Scientist: The target is an MmcQ/YjbR family DNA-binding protein from Burkholderiales, with this sequence: MSFKALADYAMQLPGATQDVKWGADWVASVGGKMFFVGGPHPGAWTHCSFKVEQHRFLELTGLPGFAPAPYAARYHWVAVSDPKALPLAELKALVKRSHALVAAKLTKKARAGLSIDA

The starting minibinder is: SNRFVLFMLRLPGKKEPEAIEAEVDDDDNVVKVVGVEKETGKPEPLSKALLKFLRSRGVKISADGEVENVTLEELIKILQDANAPIVDEED

This is the structural model for those sequences.
Amino acid sequence: MSFKALADYAMQLPGATQDVKWGADWVASVGGKMFFVGGPHPGAWTHCSFKVEQHRFLELTGLPGFAPAPYAARYHWVAVSDPKALPLAELKALVKRSHALVAAKLTKKARAGLSIDA
Amino acid sequence: SNRFVLFMLRLPGKKEPEAIEAEVDDDDNVVKVVGVEKETGKPEPLSKALLKFLRSRGVKISADGEVENVTLEELIKILQDANAPIVDEED
């Protein structure tokens, strides 16, 4: 029922690491590159953002509770403001896809250290 | 075929983060750095604080964001000192 459930899911993904950035944004990264942001942490976890496929960006940002992410819309990041905008399983699938998109752009050296399928 | 790299950072004494976008050429030289507007993601002028910060770290940068003397790797190191991770990259 909150975006914290998505953050917990993000940490189950291969090579995921966590940090807090910019005061109260909780960030999950793979190979040093962000794939999920949520927050406030600590706090109510009222928002999250993650990367989507370029061809799905307009479709997803057209949904109620979705919007282009602040600063990062040009990079096809979306922001979600309603934890019920999609079923939780579908939101998890989008987070998993964000992880895959970011991981695919890592160098061979970075991927080798994380035991991620190429 | 330049690429663009988005950073998020919070300068000392600032309450809100800022975003910058570096334009990088095929030789990994930074050629331009601009601010990024929160709501639209569109380029905007660098804040005076960001311009001062970059110059204090040795970056030769004009008022309109043209850069002469740093590679992307060097810029990343400078921005790591400001806890400014790369958010994303685009060709």
């Amino acid at each position: 029922m909150s975006f914290k459930a998505l953050a917990d899911y993000a940490m189950q993904l291969p090579g995921a690491t966590q940090d807090v950035k910019w005061g109260a944004d909780w960030v999950a990264s793979v190979g040093g590159k962000m794939f999920f942001v949520g927050g406030p942490h600590p706090g109510a976890w009222t928002h999250c953002s993650f990367k989507v496929e370029q061809h799905r960006f307009l479709e997803l940002t057209g949904l109620p509770g979705f919007a282009p992410a602040p600063y990062a819309a040009r990079y096809h990041w979306v922001a979600v403001s309603d934890p019920k905008a999609l079923p939780l399983a579908e939101l998890k699938a989008l987070v998993k896809r964000s992880h895959a998109l970011v991981a695919a752009k890592l160098t061979k050296k970075a991927r080798a250290g994380l035991s991620i399928d190429a | 075929s330049n690429r663009f790299v988005l950073f998020m950072l919070r300068l000392p004494g600032k309450k809100e983060p800022e975003a910058i976008e570096a334009e990088v050429d095929d030789d990994d030289n930074v050629v331009k750095v601009v601010g990024v507007e929160k709501e639209t993601g569109k380029p905007e002028p660098l804040s005076k604080a960001l311009l001062k910060f970059l110059r204090s770290r040795g970056v030769k940068i004009s008022a309109d964001g043209e850069v002469e003397n740093v590679t992307l790797e060097e810029l990343i190191k400078i921005l790591q000192d400001a806890n400014a991770p790369i958010v994303d990259e685009e060709d």

Colleague: All the structures and effects on binding we discuss come from a prediction model, not from laboratory measurement.

Scientist: The first trial is E90Q, in the binder's fifth strand, where the glutamate rests against target Y75. Would this variant outcompete the starting design?

Colleague: Plausibly it would, by a large predicted margin. Glutamine also rests against Y75. The two side chains are nearly the same size, so the benefit may come from removing a negative charge next to binder D88 and E89. This variant becomes the parent sequence.

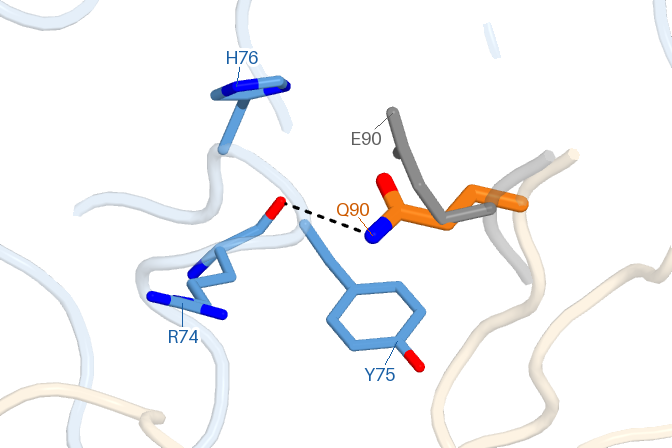
E90Q with target R74, Y75 and H76, showing the old side chain in gray, the new one in orange and target residues in blue. The close-ups each come from a single predicted structure, whose polar contacts are dashed; the text counts only contacts that most of the models share.

Scientist: Next door, binder E89 forms a salt bridge with target K33 and a backbone hydrogen bond to target K105. Is E89Y likely to strengthen binding?

Colleague: No, it is predicted to weaken it greatly. Tyrosine loses both interactions and only grazes target K51 and Y75. This lysine-rich patch seems to favor an acid, so E89 stays.

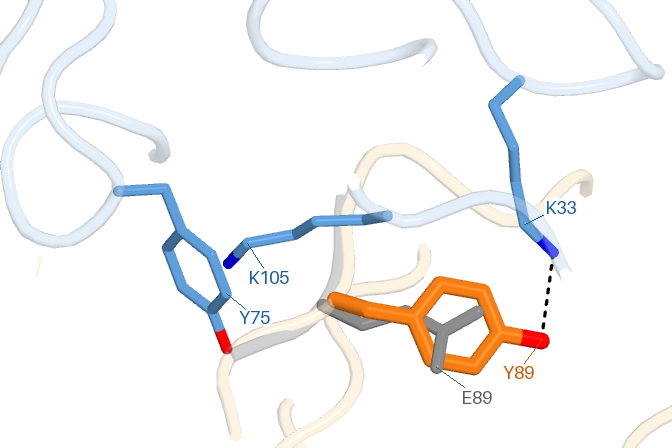
E89Y with target K33, Y75 and K105.

Scientist: Binder P17, in a loop, hydrogen-bonds through its backbone to target Y71. Choose one label for P17I: beneficial, detrimental, or neutral.

Colleague: Beneficial, as modelled. Isoleucine keeps that bond and adds packing against target W22 and Y71. Its branched hydrocarbon probably reaches aromatic surface that the compact proline cannot. P17I joins the parent sequence.

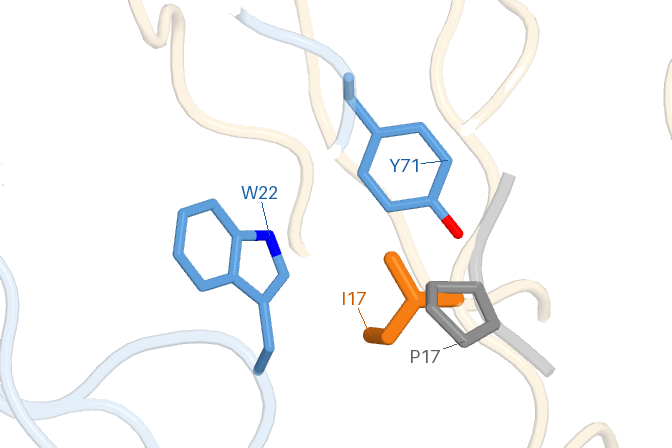
P17I with target W22 and Y71.

Scientist: Back in the fifth strand, binder V87 nestles against target W22 and M34. Briefly: V87W and binding?

Colleague: It is predicted to impair it severely. Tryptophan keeps those partners and also reaches target V37, A72 and W77, but binder I17 loses its packing with target Y71, and binder P85 loses target M34. The bulky ring may wedge the surrounding interface apart, despite touching more itself. V87 stays.

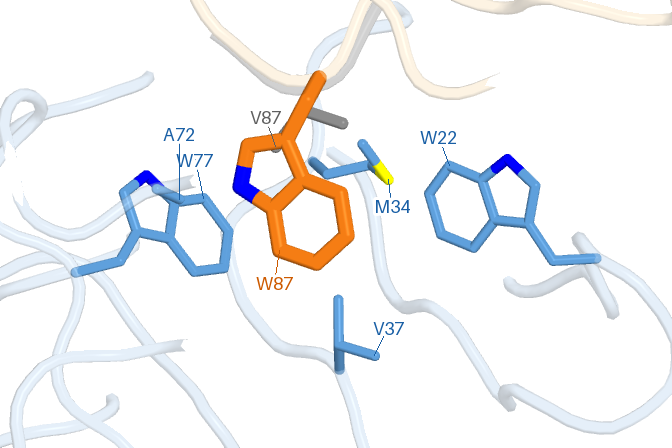
V87W with target W22, M34, V37, A72 and W77.

Scientist: Binder E37, in the third strand, only brushes target Y71. True or false: E37Y strengthens binding.

Colleague: False; predicted binding is essentially unchanged. Tyrosine is just as peripheral, apparently too far out to use its ring. Binder I17 loses its packing with Y71 here too, at no evident cost, so that loss alone is unlikely to explain V87W. E37 stays.

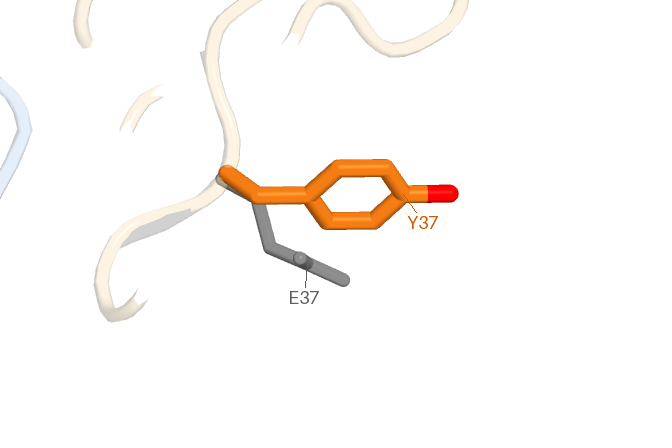
E37Y, with no target residue near enough to be drawn.

Scientist: Binder R10, in a loop, hydrogen-bonds to the backbone of target W22. With R10Y, is binding tightened or loosened?

Colleague: Seemingly neither, in the prediction. Tyrosine gives up the hydrogen bond and lies against W22 instead, which may be a roughly even trade. The parent sequence keeps R10.

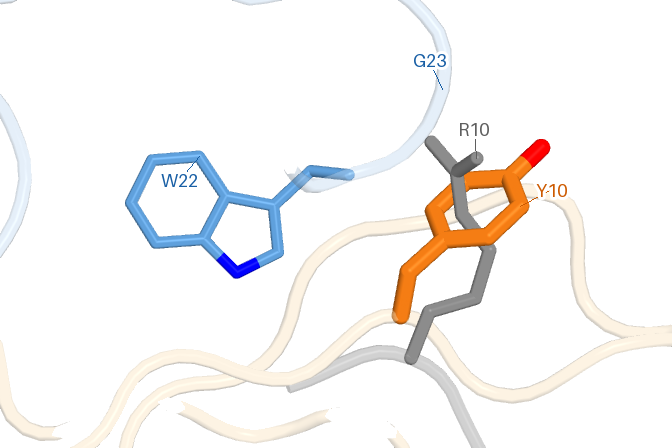
R10Y with target W22 and G23.

Scientist: In another binder loop, N83 has only glancing contact with target K21 and W22. Would the N83D variant outcompete the parent sequence?

Colleague: Yes, it is predicted to. Aspartate settles against both residues, forms a salt bridge with K21, and hydrogen-bonds with W22 through its own backbone and to the tryptophan's backbone. Binder R10 also gains packing with W22. The new charge probably draws the loop toward the lysine without adding bulk. N83D is carried forward with E90Q and P17I.

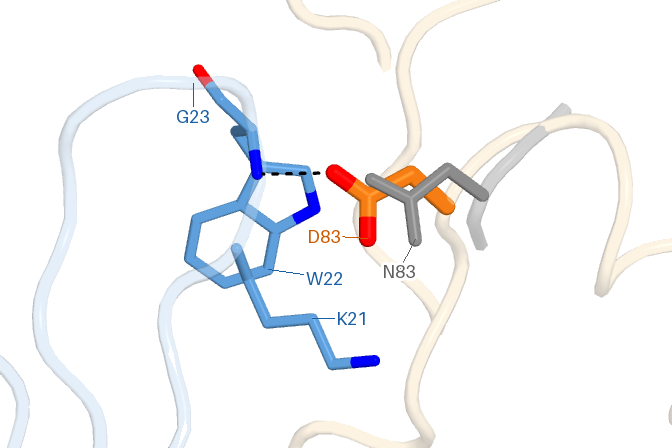
N83D with target K21, W22 and G23.

Scientist: Binder I17 lies against target W22 and Y71, with its backbone bonded to Y71. Is I17V likely to strengthen binding?

Colleague: No, the prediction is neutral. Valine keeps the W22 contact and the hydrogen bond but loses the Y71 packing. That suggests reaching W22 is the more useful part of replacing the proline. I17 stays.

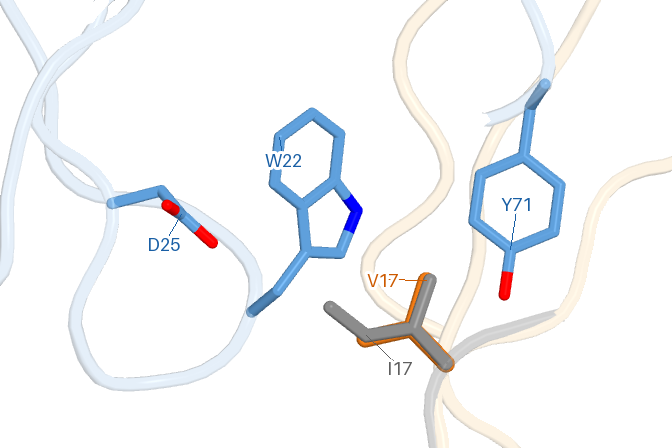
I17V with target W22, D25 and Y71.

Scientist: Binder K42, in the fourth strand, sits at the fringe of target R74. Is K42Q beneficial, detrimental, or neutral?

Colleague: Neutral, as computed. Glutamine also hardly reaches R74, so there may be little charge repulsion to relieve. R74 gains a salt bridge with binder E21 and a hydrogen bond with the backbone of binder G41, without evident benefit. K42 stays.

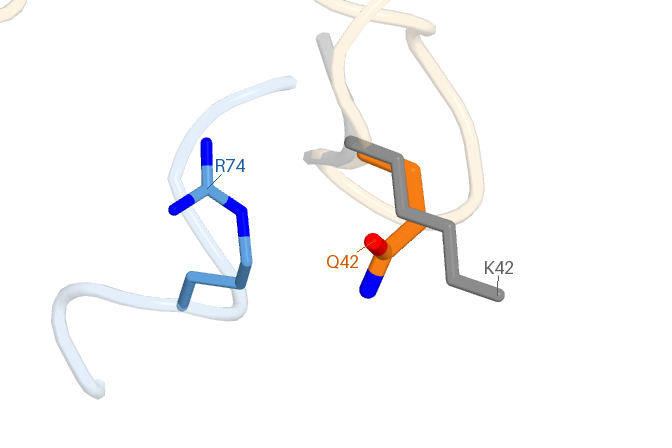
K42Q with target R74.

Scientist: In the first strand, binder F4 just skims target Y75. Briefly: F4Q and binding?

Colleague: No effect is predicted. Glutamine has only faint contact with target R74 and Y75. The phenyl ring presumably contributes little to the interface, so little is lost with it. The replacement is not adopted.

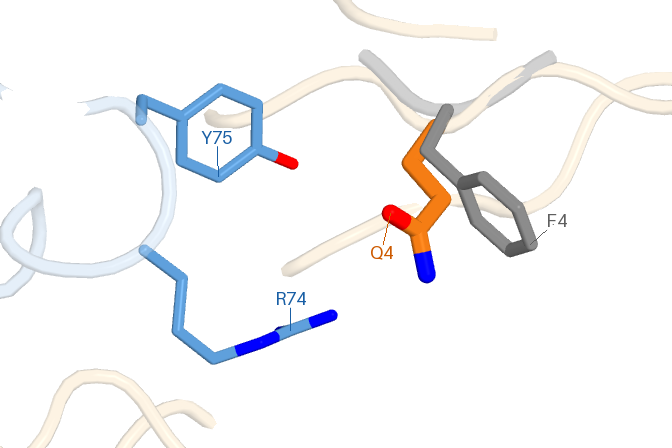
F4Q with target R74 and Y75.

Scientist: Binder E21, in the second strand, hydrogen-bonds to target Y75. True or false: E21Q strengthens binding.

Colleague: False; modelled binding stays about the same. Glutamine also hydrogen-bonds to Y75. An amide can partner a tyrosine much as a carboxylate can, so the charge seems dispensable. E21 stays.

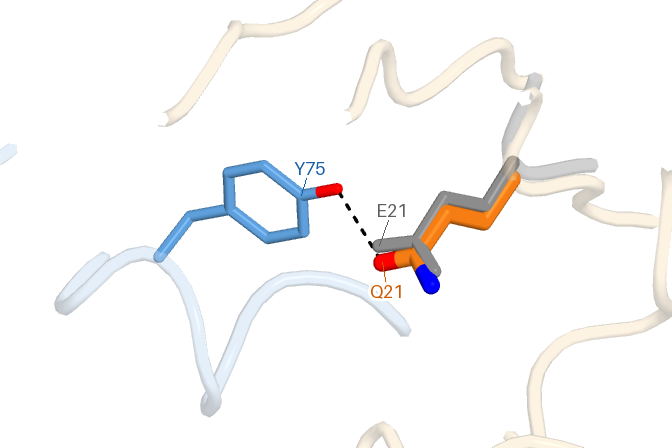
E21Q with target Y75.

Scientist: On the same strand, binder A19 sits against target Y71. With A19N, is binding tightened or loosened?

Colleague: Greatly loosened, by the look of the prediction. Asparagine still touches Y71, but binder M8 and I17 lose their packing with it, and I17 loses its backbone hydrogen bond too. A salt bridge gained between binder E21 and target R74 does not compensate. The larger, polar side chain probably crowds Y71 out of a seat that alanine leaves open. A19 stays.

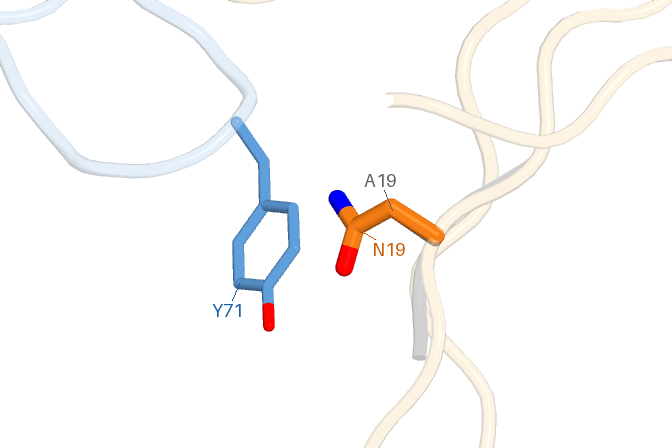
A19N with target Y71.

Scientist: Binder L6, in the first strand, presses against target A72 and Y75. Would the L6R variant outcompete the parent sequence?

Colleague: No, it is predicted to lose by a wide margin. The variant cannot be placed reliably on the target, so its contacts are unknown. A long, charged side chain is plausibly a poor match for the methyl group and ring that leucine covers. L6 stays.

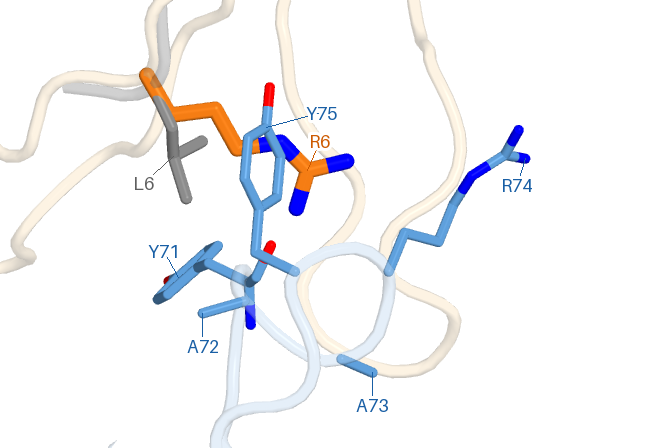
L6R laid onto the earlier design's pose, with target Y71, A72, A73, R74 and Y75.

Scientist: Further along that strand, binder L9 scarcely meets target W22. Is L9Y likely to strengthen binding?

Colleague: No, it is expected to be neutral. Tyrosine makes equally slight contact, and binder I17 loses its packing with target Y71. This position seems poorly placed to bring a ring against W22, and L9 stays.

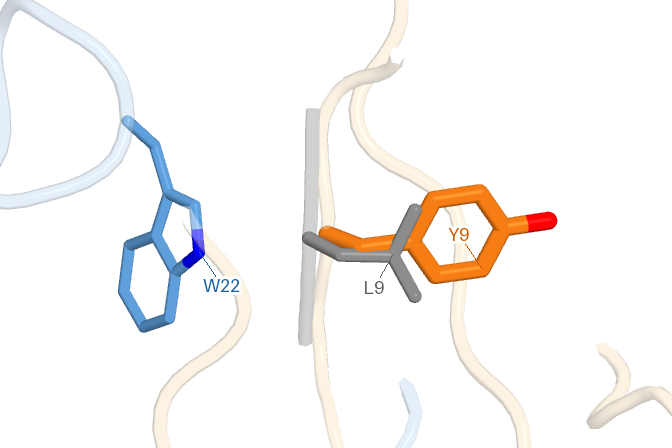
L9Y with target W22.

Scientist: Return to binder E21 and its hydrogen bond to target Y75. Which label fits E21D: beneficial, detrimental, or neutral?

Colleague: Neutral, in the prediction. The shorter aspartate keeps the bond and also leans on Y75. Together with E21Q, this suggests some freedom in both length and charge among side chains that can make the bond. E21 remains.

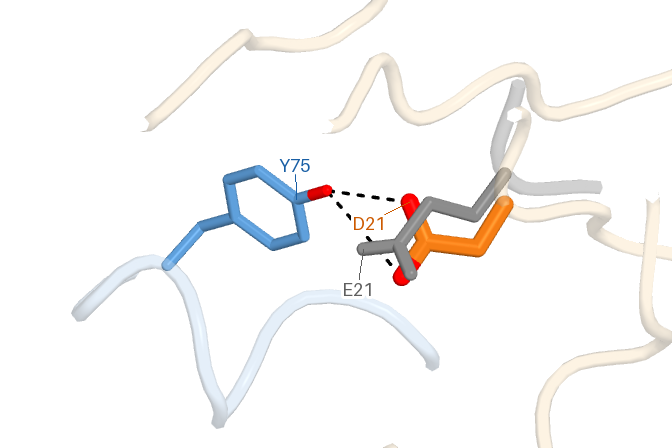
E21D with target Y75.

Scientist: Binder E18, also in the second strand, is only marginally in touch with target Y71. Briefly: E18K and binding?

Colleague: No computed effect. Lysine remains on the margin, and binder I17 again loses its Y71 packing. Tolerance of a full charge reversal suggests this side chain has little role in the interface. E18 stays.

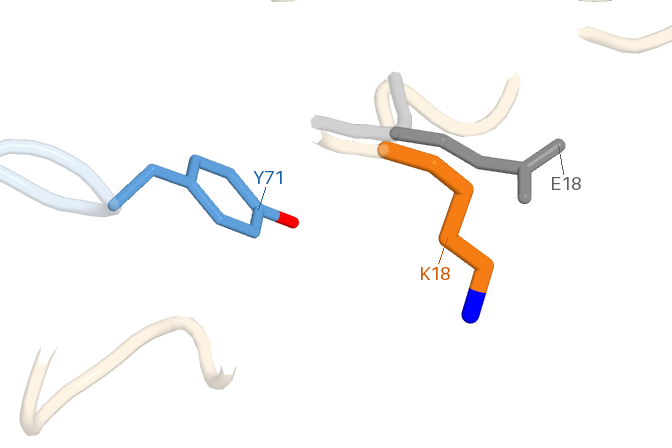
E18K with target Y71.

Scientist: Binder K38, in a loop, lies along target P70 and Y71 and shares a backbone-to-backbone hydrogen bond with Y71. True or false: K38N strengthens binding.

Colleague: False; predicted binding hardly changes. Asparagine preserves those contacts and adds a hydrogen bond to Y71. An exposed hydrogen bond often just replaces one with water, which may be why it brings no gain. K38 stays.

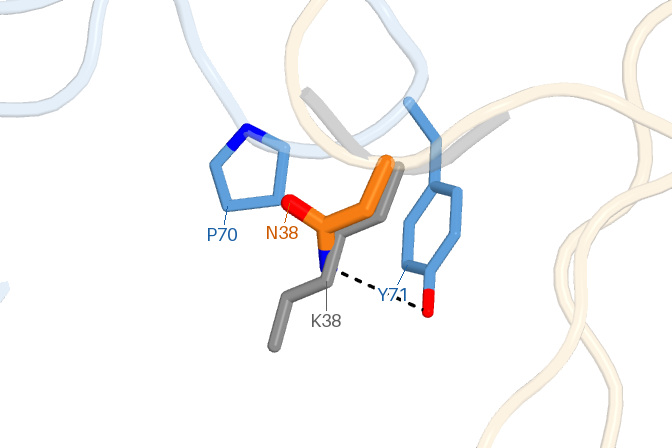
K38N with target P70 and Y71.

Scientist: Binder Q90 rests against target Y75. With Q90M, is binding tightened or loosened?

Colleague: Seemingly neither, as modelled. Methionine keeps the Y75 contact, while target R74 gains a salt bridge with binder E21 and a hydrogen bond with the backbone of binder G41. That polar glutamine and greasy methionine fare alike fits the idea that shedding the original charge is what matters. Q90 stays.

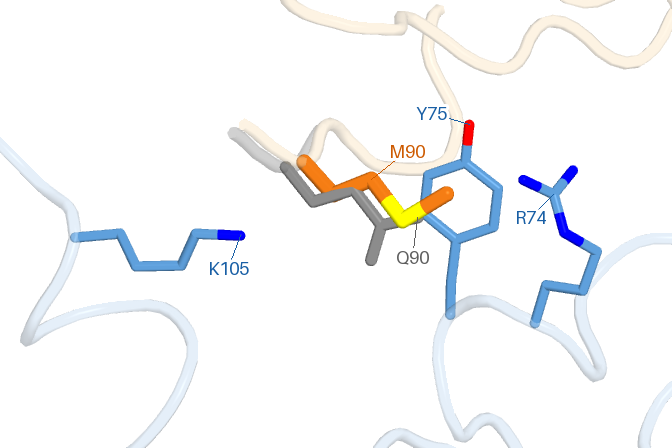
Q90M with target R74, Y75 and K105.

Scientist: Take binder K38 again, with its packing against target P70 and Y71 and its backbone bond to Y71. Would the K38H variant outcompete the parent sequence?

Colleague: Plausibly not; the predictions look evenly matched. Histidine retains the packing and the bond. Lysine, asparagine and histidine all serve, so backbone placement probably matters more here than the side chain. K38 remains.

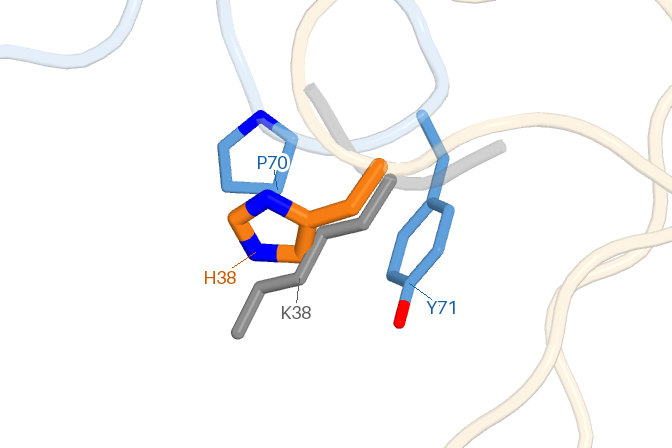
K38H with target P70 and Y71.

Scientist: Which design comes out best overall?

Colleague: E90Q/P17I/N83D, which is predicted to bind far better than the starting design and has a confidently modelled interface. Its sequence is: SNRFVLFMLRLPGKKEIEAIEAEVDDDDNVVKVVGVEKETGKPEPLSKALLKFLRSRGVKISADGEVENVTLEELIKILQDADAPIVDEQD

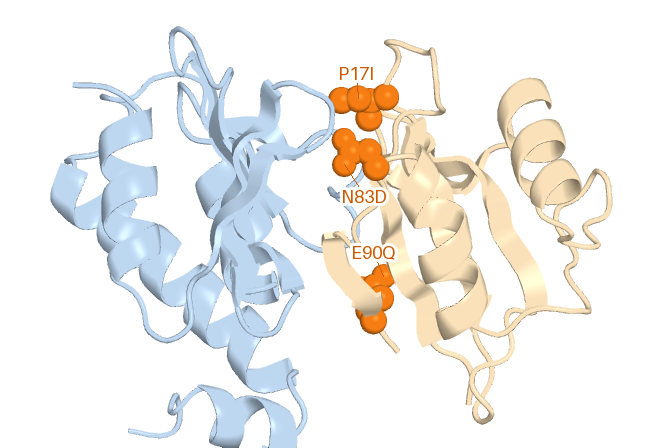
The whole final complex, with the target in pale blue, the binder in pale orange and the side chains changed by E90Q/P17I/N83D as orange spheres.

Scientist: What does this target want from a binder?

Colleague: The predictions favor a close hydrophobic fit around the target's loop aromatics, W22, Y71 and Y75. On the binder, that means leucine at 6, a small alanine at 19, and isoleucine or valine at 17. Binder M8, V36 and P85 also line this surface, though no trial replaces them. A compact valine at binder position 87 suits target M34 and W77.

They also favor acids facing the target's lysines: binder D83 for target K21, and binder E89 for target K33. Binder D88 pairs with target K51 and K105, but its importance is untested. At binder position 90, against target Y75, uncharged glutamine or methionine is preferred. Binder positions 10, 21 and 38 contribute hydrogen bonds or packing and accept the alternatives tried.

Scientist: And what should a design avoid?

Colleague: The largest predicted losses come from arginine at binder position 6, asparagine at 19, tryptophan at 87 and tyrosine at 89. They argue against putting charge on a hydrophobic contact, enlarging a snug residue or giving up the salt bridge to target K33. The replacements at peripheral binder positions 4, 9, 18, 37 and 42 offer no predicted gain. Extra contacts alone are a poor guide, so check what a replacement does to its neighbors' contacts as well.